# Shaping a minibinder against sulfiredoxin

This site on sulfiredoxin, from winged insects (Pterygota), mixes oily and charged chemistry. A long helical stretch exposes hydrophobic side chains between arginines and lysines, with loops and strands alongside. A binder has to cover the oily surface while accommodating the polar groups around it.

Target sequence: MNNISKRLSLITRFIFINKSTVISRMNCDMTSIHSSQDAEIHDVPMNILLRPFPPDVNDEKVASLMETLSNPKTESLVPPIDVLWITGREGGDYYYSFGGCHRYTAHRRLGRHTIKAKLIKSTITDLRTYLGNSTPDLK

Starting 91-residue minibinder: NPEKKVLKRLDEAEKIFEEAAEEELEKFLEMMLELLIEAFNHYSVDAMDRFAEIAQKFEKYAEEDNVQTKPAEEFVDLVEKYLKLNMDLDQ

Backbone model:
């Protein structure tokens, strides 16, 4: 059997078996799958990201991501992080990031100024699911 | 609609593969990698399925013609790396 053909067979089997599991994991951080599916991807300045929770990272995973991000042939394979984009009651824009700890940490350790992000239009009610009574008044 | 765009581009990639002489195979593979990434970025099960269906056609072609070109090897390398990366980022 041709090596490329054999590897393709394993790839297609993996996708057929695991596609729903991957989607389910990604959506545990989102309020709606439909909002996520339509959201646009942008290079976002890292300094605008609001991350209220300390990151919990595996250093070996972060190091592997840093290697991938540093290689021009593979850097595009790193998925965007999900970002809740909330407009406050006086029109302010707020960018909350709760997931993507390894990707965020890898960009921070490389000294990167931007990170690819999927901006998901969200509400203060969505934010309250993460922050509860600690949810600030966003102006 | 990003999901509909991805599905339409997957249909276009399939047509390139089906109609192409070998010289357009590299273009097909470049499109497929981009479209896999977009399918995952937009959480589209339908686009993932279409990718896998089209990749199965390429799998059969690769076996029948004993394909071992550098573009095909690079494509498989990058897809395998991408899928492993997505599994490792589940947290």
């Amino acid at each position: 059997m041709n090596n490329i053909s054999k590897r393709l067979s394993l790839i297609t089997r993996f996708i057929f078996i695991n596609k729903s599991t991957v989607i389910s994991r990604m959506n545990c951080d989102m309020t709606s799958i439909h909002s996520s599916q339509d959201a646009e991807i942008h290079d976002v300045p890292m300094n605008i990201l609001l991350r209220p929770f300390p990151p919990d990272v595996n250093d070996e995973k972060v190091a592997s991501l840093m290697e991938t991000l540093s290689n021009p042939k593979t850097e595009s394979l790193v998925p965007p992080i999900d970002v809740l984009w909330i407009t406050g009651r006086e029109g302010g824009d707020y960018y909350y990031s709760f997931g993507g700890c390894h990707r965020y940490t890898a960009h921070r350790r490389l000294g990167r100024h931007t990170i690819k992000a999927k901006l998901i239009k969200s509400t203060i009610t969505d934010l309250r699911t993460y922050l509860g009574n600690s949810t600030p008044d966003l102006k | 609609n990003p999901e509909k765009k991805v599905l339409k581009r997957l249909d276009e990639a399939e047509k390139i593969f089906e109609e192409a002489a070998e010289e357009e195979l590299e273009k097909f593979l470049e499109m497929m990698l981009e479209l896999l990434i977009e399918a995952f970025n937009h959480y589209s099960v339908d686009a993932m399925d279409r990718f896998a269906e089209i990749a199965q056609k390429f799998e059969k072609y690769a076996e029948e013609d004993n394909v071992q070109t550098k573009p095909a090897e690079e494509f498989v390398d990058l897809v395998e790396k991408y899928l492993k990366l997505n599994m490792d980022l589940d947290q």

All structures and effects described here come from a computer model's assessment of the interface, and none is measured. Mutations are always in the binder. Each design is compared with the parent, the best design up to that point, which changes only when a design beats it.

## Y43H + Y82V

Binder Tyr43, in a loop, rests against target Ile23, Met26, Ser36 and Lys118 and hydrogen-bonds to Gln37 and Asp82. Tyr82, in helix 4, lies on target Leu77. What happens when both shrink?

The design is predicted to bind worse. His43 touches target Met26 and hydrogen-bonds to Ser36 and Lys118, while Val82 still reaches Leu77. Reduced hydrophobic coverage may be the cost, though either mutation could be responsible.

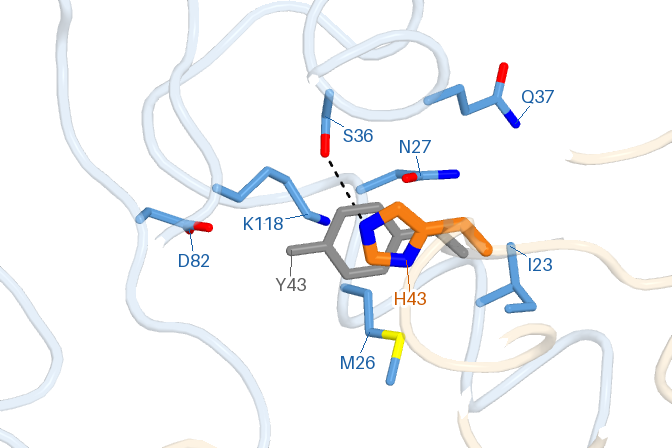
Y43H near target Ile23, Met26, Ser36 and Lys118, with the old side chain gray, the new one orange and target residues blue. These views use one predicted model apiece and draw its polar contacts as dashes; some don't hold up in repeat predictions, and the text doesn't count them.

## E80A + D90S

Glu80, in helix 4, pairs with target Arg7 and touches Ile11. Asp90, in the tail, pairs with target Arg25. How much do these charges matter?

The modelled interaction is about unchanged. Both salt bridges disappear, with Ala80 only grazing its old partners and Ser90 staying against target Arg25. Neither pair seems essential, perhaps because water competes for exposed charges.

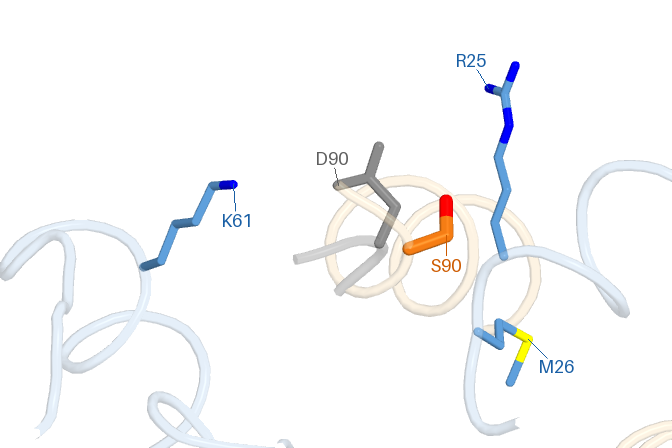
D90S with target Arg25, Met26 and Lys61.

## A52G + Q68Y

Ala52, in helix 3, sits on target Thr12 and Phe16, while loop residue Gln68 brushes target Asn2 and Ile4. What comes of removing a methyl group and adding a ring?

The prediction puts this design about level with the parent. Gly52 hardly reaches target Thr12, and Tyr68 finds no stable partner, suggesting that neither position contributes much.

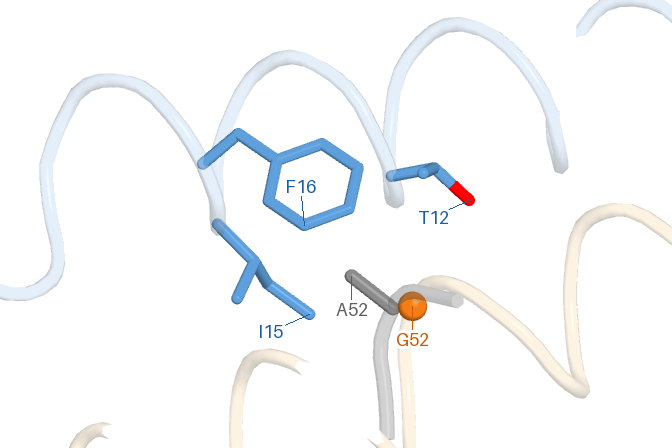
A52G with target Thr12, Ile15 and Phe16.

## A62V + K81L

Ala62, in helix 3, just reaches target Asn2, Ile4 and Ser5. Lys81, in helix 4, lies against target Thr68, Thr74 and Leu77. How do two branched hydrophobic residues fare?

The design is predicted to bind better and becomes the parent. Val62 packs against target Ile4 and Ser5. Leu81 keeps Thr74 and Leu77, and binder Leu78 now meets target Leu77 too. Valine plausibly fills spare room, while leucine avoids placing a charge on an oily patch, but their contributions cannot be separated.

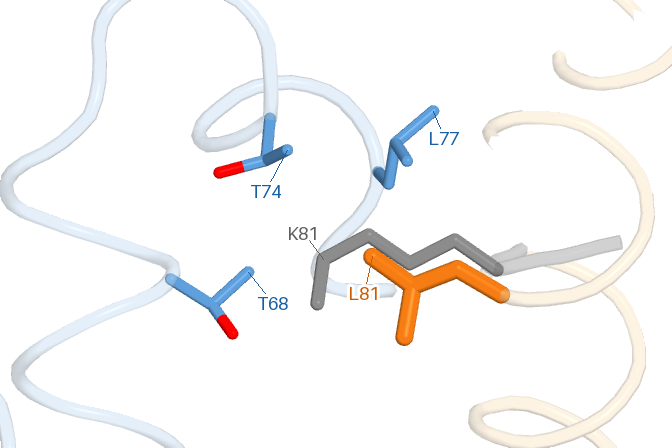
K81L with target Thr68, Thr74 and Leu77.

## N41D + Q91N

Asn41, in helix 2, touches target Ile41 and makes a backbone hydrogen bond with Lys118. Terminal Gln91 skims target Arg103. What do these conservative changes do?

Predicted binding stays much the same. Asp41 keeps those contacts and adds a salt bridge to target Lys116, while Asn91 makes backbone hydrogen bonds with target His102 and Arg103. The new bonds may merely repay the cost of shedding water.

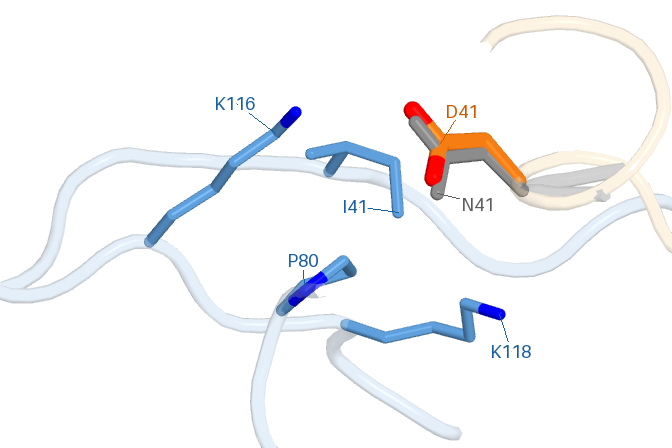
N41D with target Ile41, Pro80, Lys116 and Lys118.

## Y43F + D77R

In this parent, Tyr43 touches target Ile23 and Ser36 and hydrogen-bonds to Lys118. Asp77, in helix 4, pairs with target Arg7. What follows from deleting a hydroxyl and reversing a charge?

The modelled interaction gets much weaker. Phe43 touches target Ile23, Met26 and Ser36 but loses the bond to Lys118. Arg77 scarcely contacts target Arg7, which binder Glu73 now pairs with. Repulsion between the arginines and the loss of a polar partner for the lysine are both plausible causes.

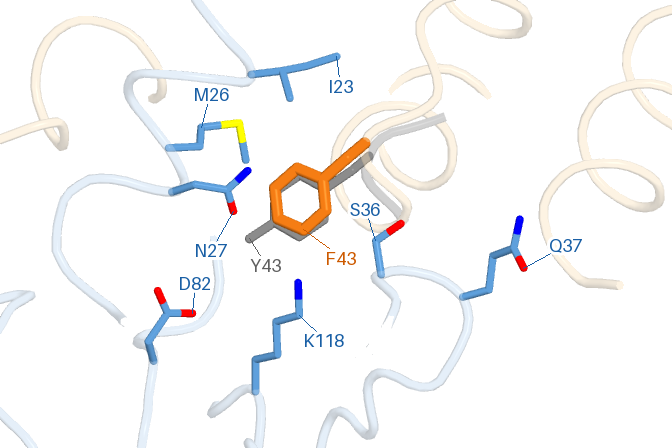
Y43F with target Ile23, Met26, Ser36 and Lys118.

## L36M + D49N

Leu36, in helix 2, lightly touches target Ile15. Asp49, in helix 3, forms a salt bridge with target Lys19. Do replacements of similar size make a difference?

The pair is computed to be unfavorable. Asn49 stays against target Lys19 without the salt bridge, and Met36 has no lasting target contact. The lost charge pair is a likely contributor, although methionine could also disturb the binder's own packing.

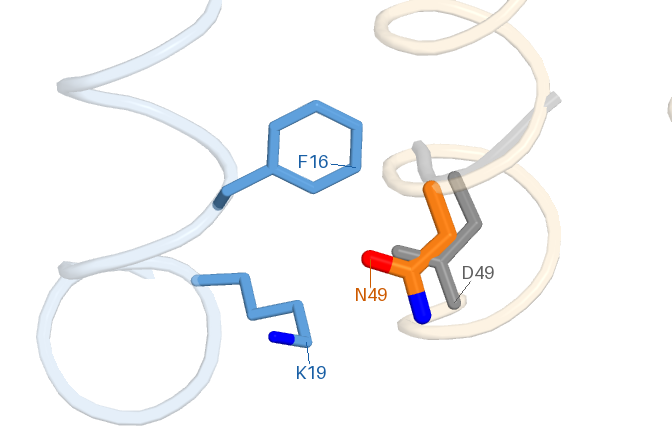
D49N with target Phe16 and Lys19.

## L33K + E59L

Leu33, in helix 2, touches target Leu77. Glu59, in helix 3, lies across target Ser5, Leu8 and Ser9. What if one position gains a charge and the other loses one?

This design comes out far behind in the prediction. Lys33 leaves the target, and Leu59 retains only Leu8. Lysine probably suits the oily patch poorly, and leucine cannot offer the serines a polar partner.

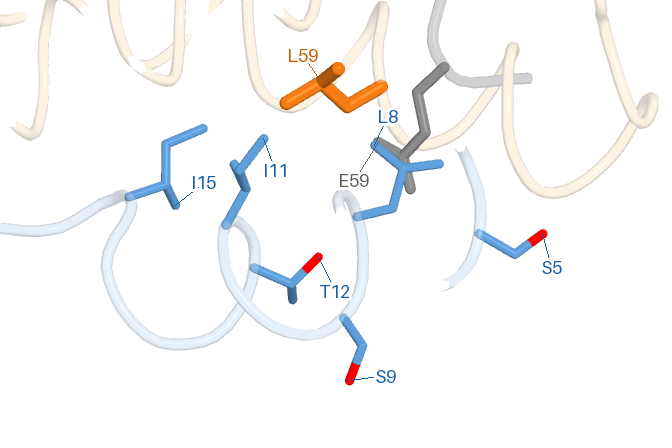
E59L with target Ser5, Leu8, Ser9 and Thr12.

## F75M + Q91W

Phe75, in helix 4, rests on target Leu8, and Gln91 is at the fringe by target Arg103. What is the effect of removing one aromatic group and adding another at the terminus?

The modelled interaction gets weaker. Trp91 settles against target Pro79 and Arg103, but Met75 makes only slight contact with Leu8. Packing at a mobile chain end may not compensate for a looser fit along the target helix.

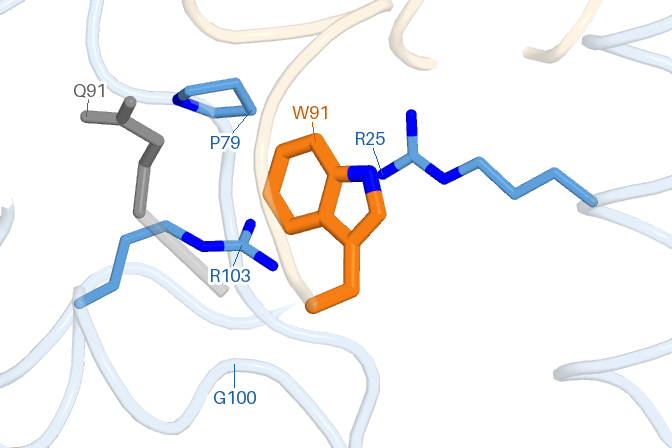
Q91W with target Arg25, Pro79 and Arg103, the old binder superposed on the new pose.

## Y43E + Q68E

Tyr43 contacts target Ile23, Ser36 and Lys118, while Gln68 brushes target Asn2 and Ile4. How do glutamates do in these loops?

The pair is computed to be roughly neutral. Glu43 touches target Ile23, hydrogen-bonds to Ser36 and forms a salt bridge with Lys118, while Glu68 remains peripheral. The charge pair apparently can stand in for the tyrosine's contacts.

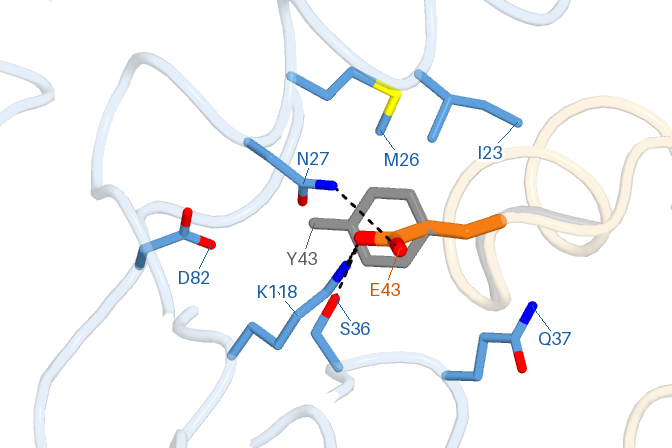
Y43E with target Ile23, Ser36, Gln37 and Lys118.

## L36F + E63L

Leu36 only just reaches target Ile15. Glu63, in helix 3, touches target Met1 and Ser5 and hydrogen-bonds to the backbone of Asn2. How does the site respond to more hydrophobic surface here?

The design is predicted to bind much worse. Phe36 does pack against target Ile15, but Leu63 keeps only Ser5. The target's polar chain end may suit an acid better than leucine, or the ring may crowd the binder's core.

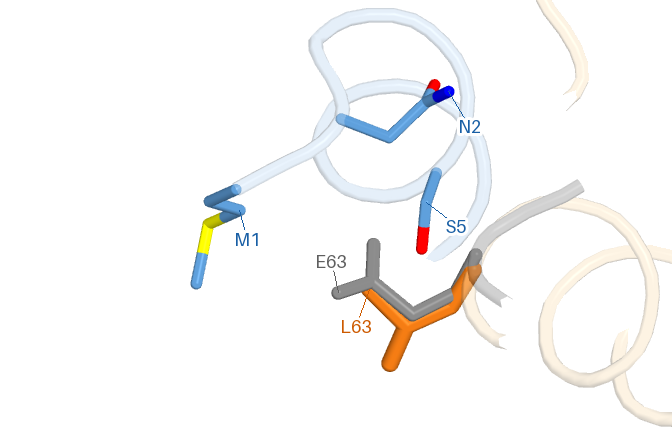
E63L with target Met1, Asn2 and Ser5.

## V67W + Y82Q

Loop residue Val67 makes a backbone hydrogen bond with target Asn2, and Tyr82 lies on target Leu77. What do a bulky ring and a polar amide bring?

They are computed to be strongly unfavorable. Trp67 has no steady contact, and binder Glu63 and Asn66 also lose their bonds to target Asn2, suggesting a displaced loop. Gln82 still touches target Leu77 but, like valine earlier, may cover it less well than tyrosine.

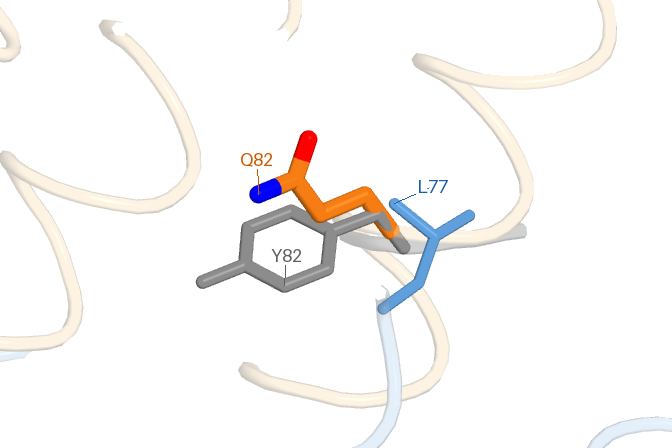
Y82Q with target Leu77.

## A72K + L85F

Both positions are in helix 4, with Ala72 against target Ile4 and Leu85 against target Leu77. What happens when both grow?

The modelled interaction becomes far weaker. Lys72 still touches target Ile4, while Phe85 trades Leu77 for Leu65 and Thr68. Binder Glu63 also loses target Met1 and Asn2. Either larger side chain may upset a close fit.

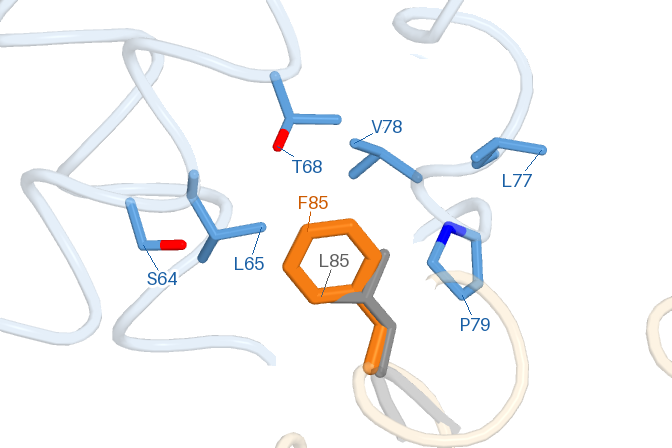
L85F with target Leu65, Thr68 and Leu77.

## Y43E + S44L

Tyr43 touches target Ile23 and Ser36 and bonds to Lys118. Its loop neighbor Ser44 has no regular partner on the target. What does glutamate do with leucine beside it?

This design comes out ahead in the prediction and becomes the parent. Glu43 pairs with target Lys118 and makes a backbone hydrogen bond with Gln37, against which Leu44 now packs. Binder Phe40 and His42 gain contacts with target Ile15 and Ile41, respectively. Since Y43E changed little alongside Q68E, the leucine or the combination probably matters, though S44L is never tested alone.

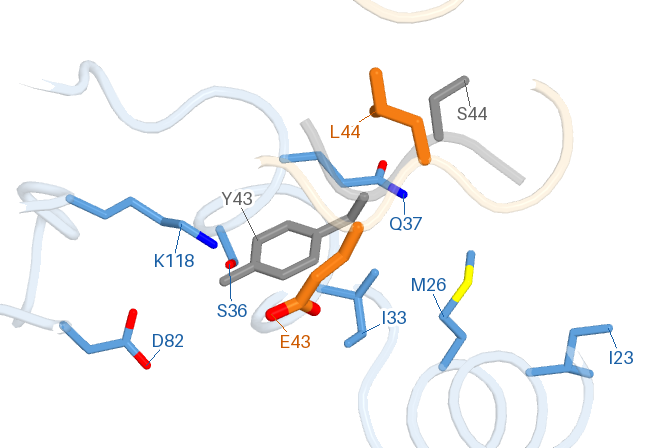
Y43E and S44L with target Ile23, Ser36, Gln37 and Lys118.

## Q68N + L83V

Gln68 lightly touches target Asn2 and Ile4, while Leu83, in helix 4, spans target Phe14 and Ile15. What does shortening each by one carbon do?

The design is predicted to bind worse than its new parent. Asn68 stays marginal, and Val83 keeps target Phe14 but loses Ile15. Position 68 has tolerated other changes, so valine's shorter reach is the likelier cause.

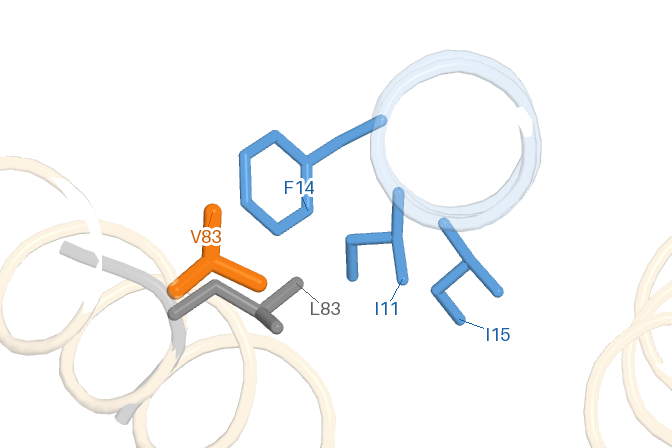
L83V with target Ile11, Phe14 and Ile15.

## A55L + E63D

Ala55, in helix 3, grazes target Thr12. Glu63 contacts target Met1, Asn2 and Ser5. How do a larger hydrophobic residue and a shorter acid combine?

The modelled interaction hardly shifts. Leu55 packs against target Leu8 and Ile11, while Asp63 keeps Met1 and Ser5 but loses the bond to Asn2. That bond may be dispensable, or a gain and a loss may cancel.

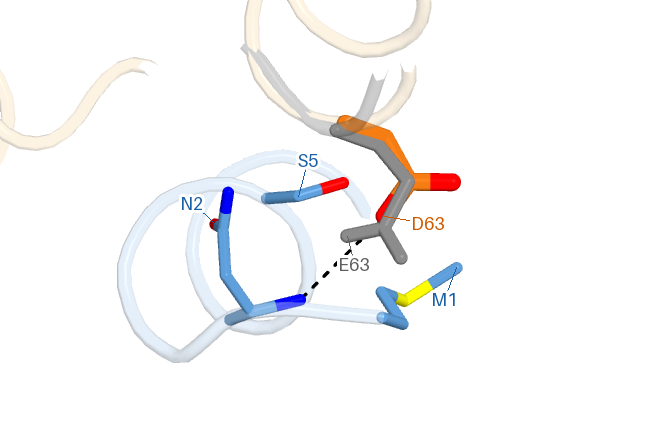
E63D with target Met1, Asn2 and Ser5.

## A55L + N86Y

Ala55 again starts with little more than a touch of target Thr12, and Asn86, in helix 4, skims target Pro79. What does enlarging both achieve?

Predicted binding is about the same. Leu55 again meets target Leu8 and Ile11, while Tyr86 only brushes Val22, Arg25 and Pro79. Both designs with Leu55 are neutral, so its added packing seems to bring little, for reasons the contacts do not reveal.

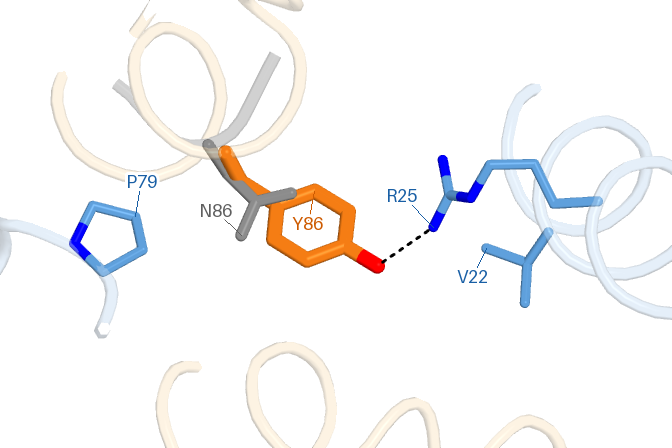
N86Y with target Val22, Arg25 and Pro79.

## A72I + L83Y

Ala72 sits against target Ile4, and Leu83 against target Phe14 and Ile15. How does extra bulk fare at these helix 4 positions?

The design falls far behind in the prediction. Despite their size, Ile72 hardly touches target Ile4 and Tyr83 keeps only Phe14. Together with the earlier lysine and valine designs, this suggests that alanine and leucine already fit these spaces, though no mutation is isolated.

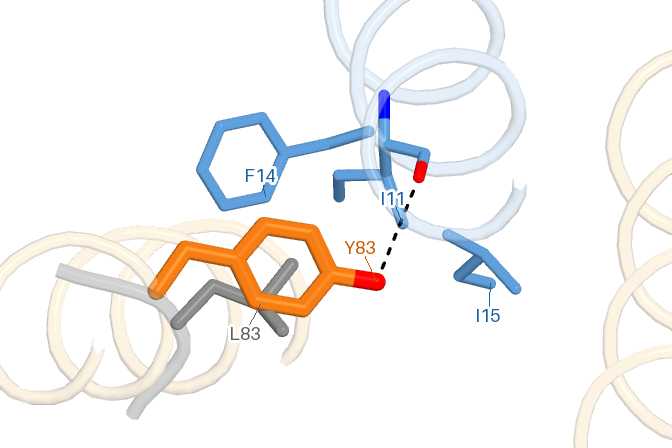
L83Y with target Ile11, Phe14 and Ile15.

## What the target wants from a binder

The best design carries A62V + K81L + Y43E + S44L. It is predicted to bind far better than the starting design, with a confidently modelled interface.

Its sequence: NPEKKVLKRLDEAEKIFEEAAEEELEKFLEMMLELLIEAFNHELVDAMDRFAEIAQKFEKYVEEDNVQTKPAEEFVDLVELYLKLNMDLDQ

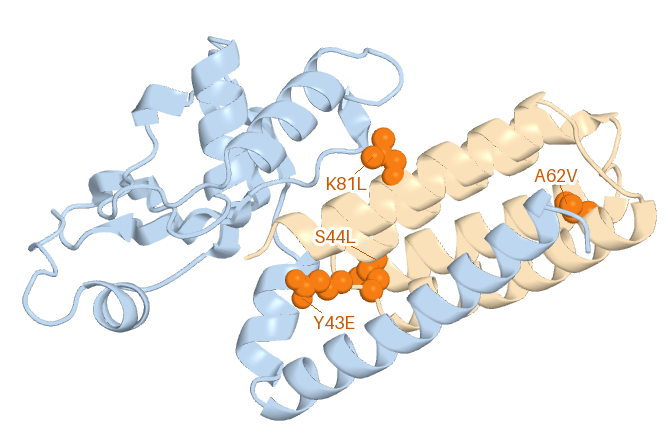
The final complex, with the target pale blue, the binder pale orange and side chains that differ from the start shown as orange spheres.

Because mutations come in pairs, each positional preference is an inference. Along the target's first helix, the predictions favor well-fitted hydrophobic residues: binder Val62 and a small Ala72 at target Ile4, Phe75 near target Leu8, and Leu83 across target Phe14 and Ile15. Around target Leu77, they favor a hydrophobic cluster that includes binder Leu81, Tyr82 and Leu85, with leucine kept at 33.

At the polar borders, they favor acids at binder positions 49 and 77, facing target Lys19 and Arg7, and at 59 and 63, near target Ser5. The preferred loop combines Glu43, paired with target Lys118, with Leu44 against target Gln37.

The predictions argue against lysine at the oily contacts, arginine opposite target Arg7, replacing binder Leu36, and extra bulk at binder positions 67, 72, 83 and 85. Additional contacts at the binder's tail show no predicted benefit.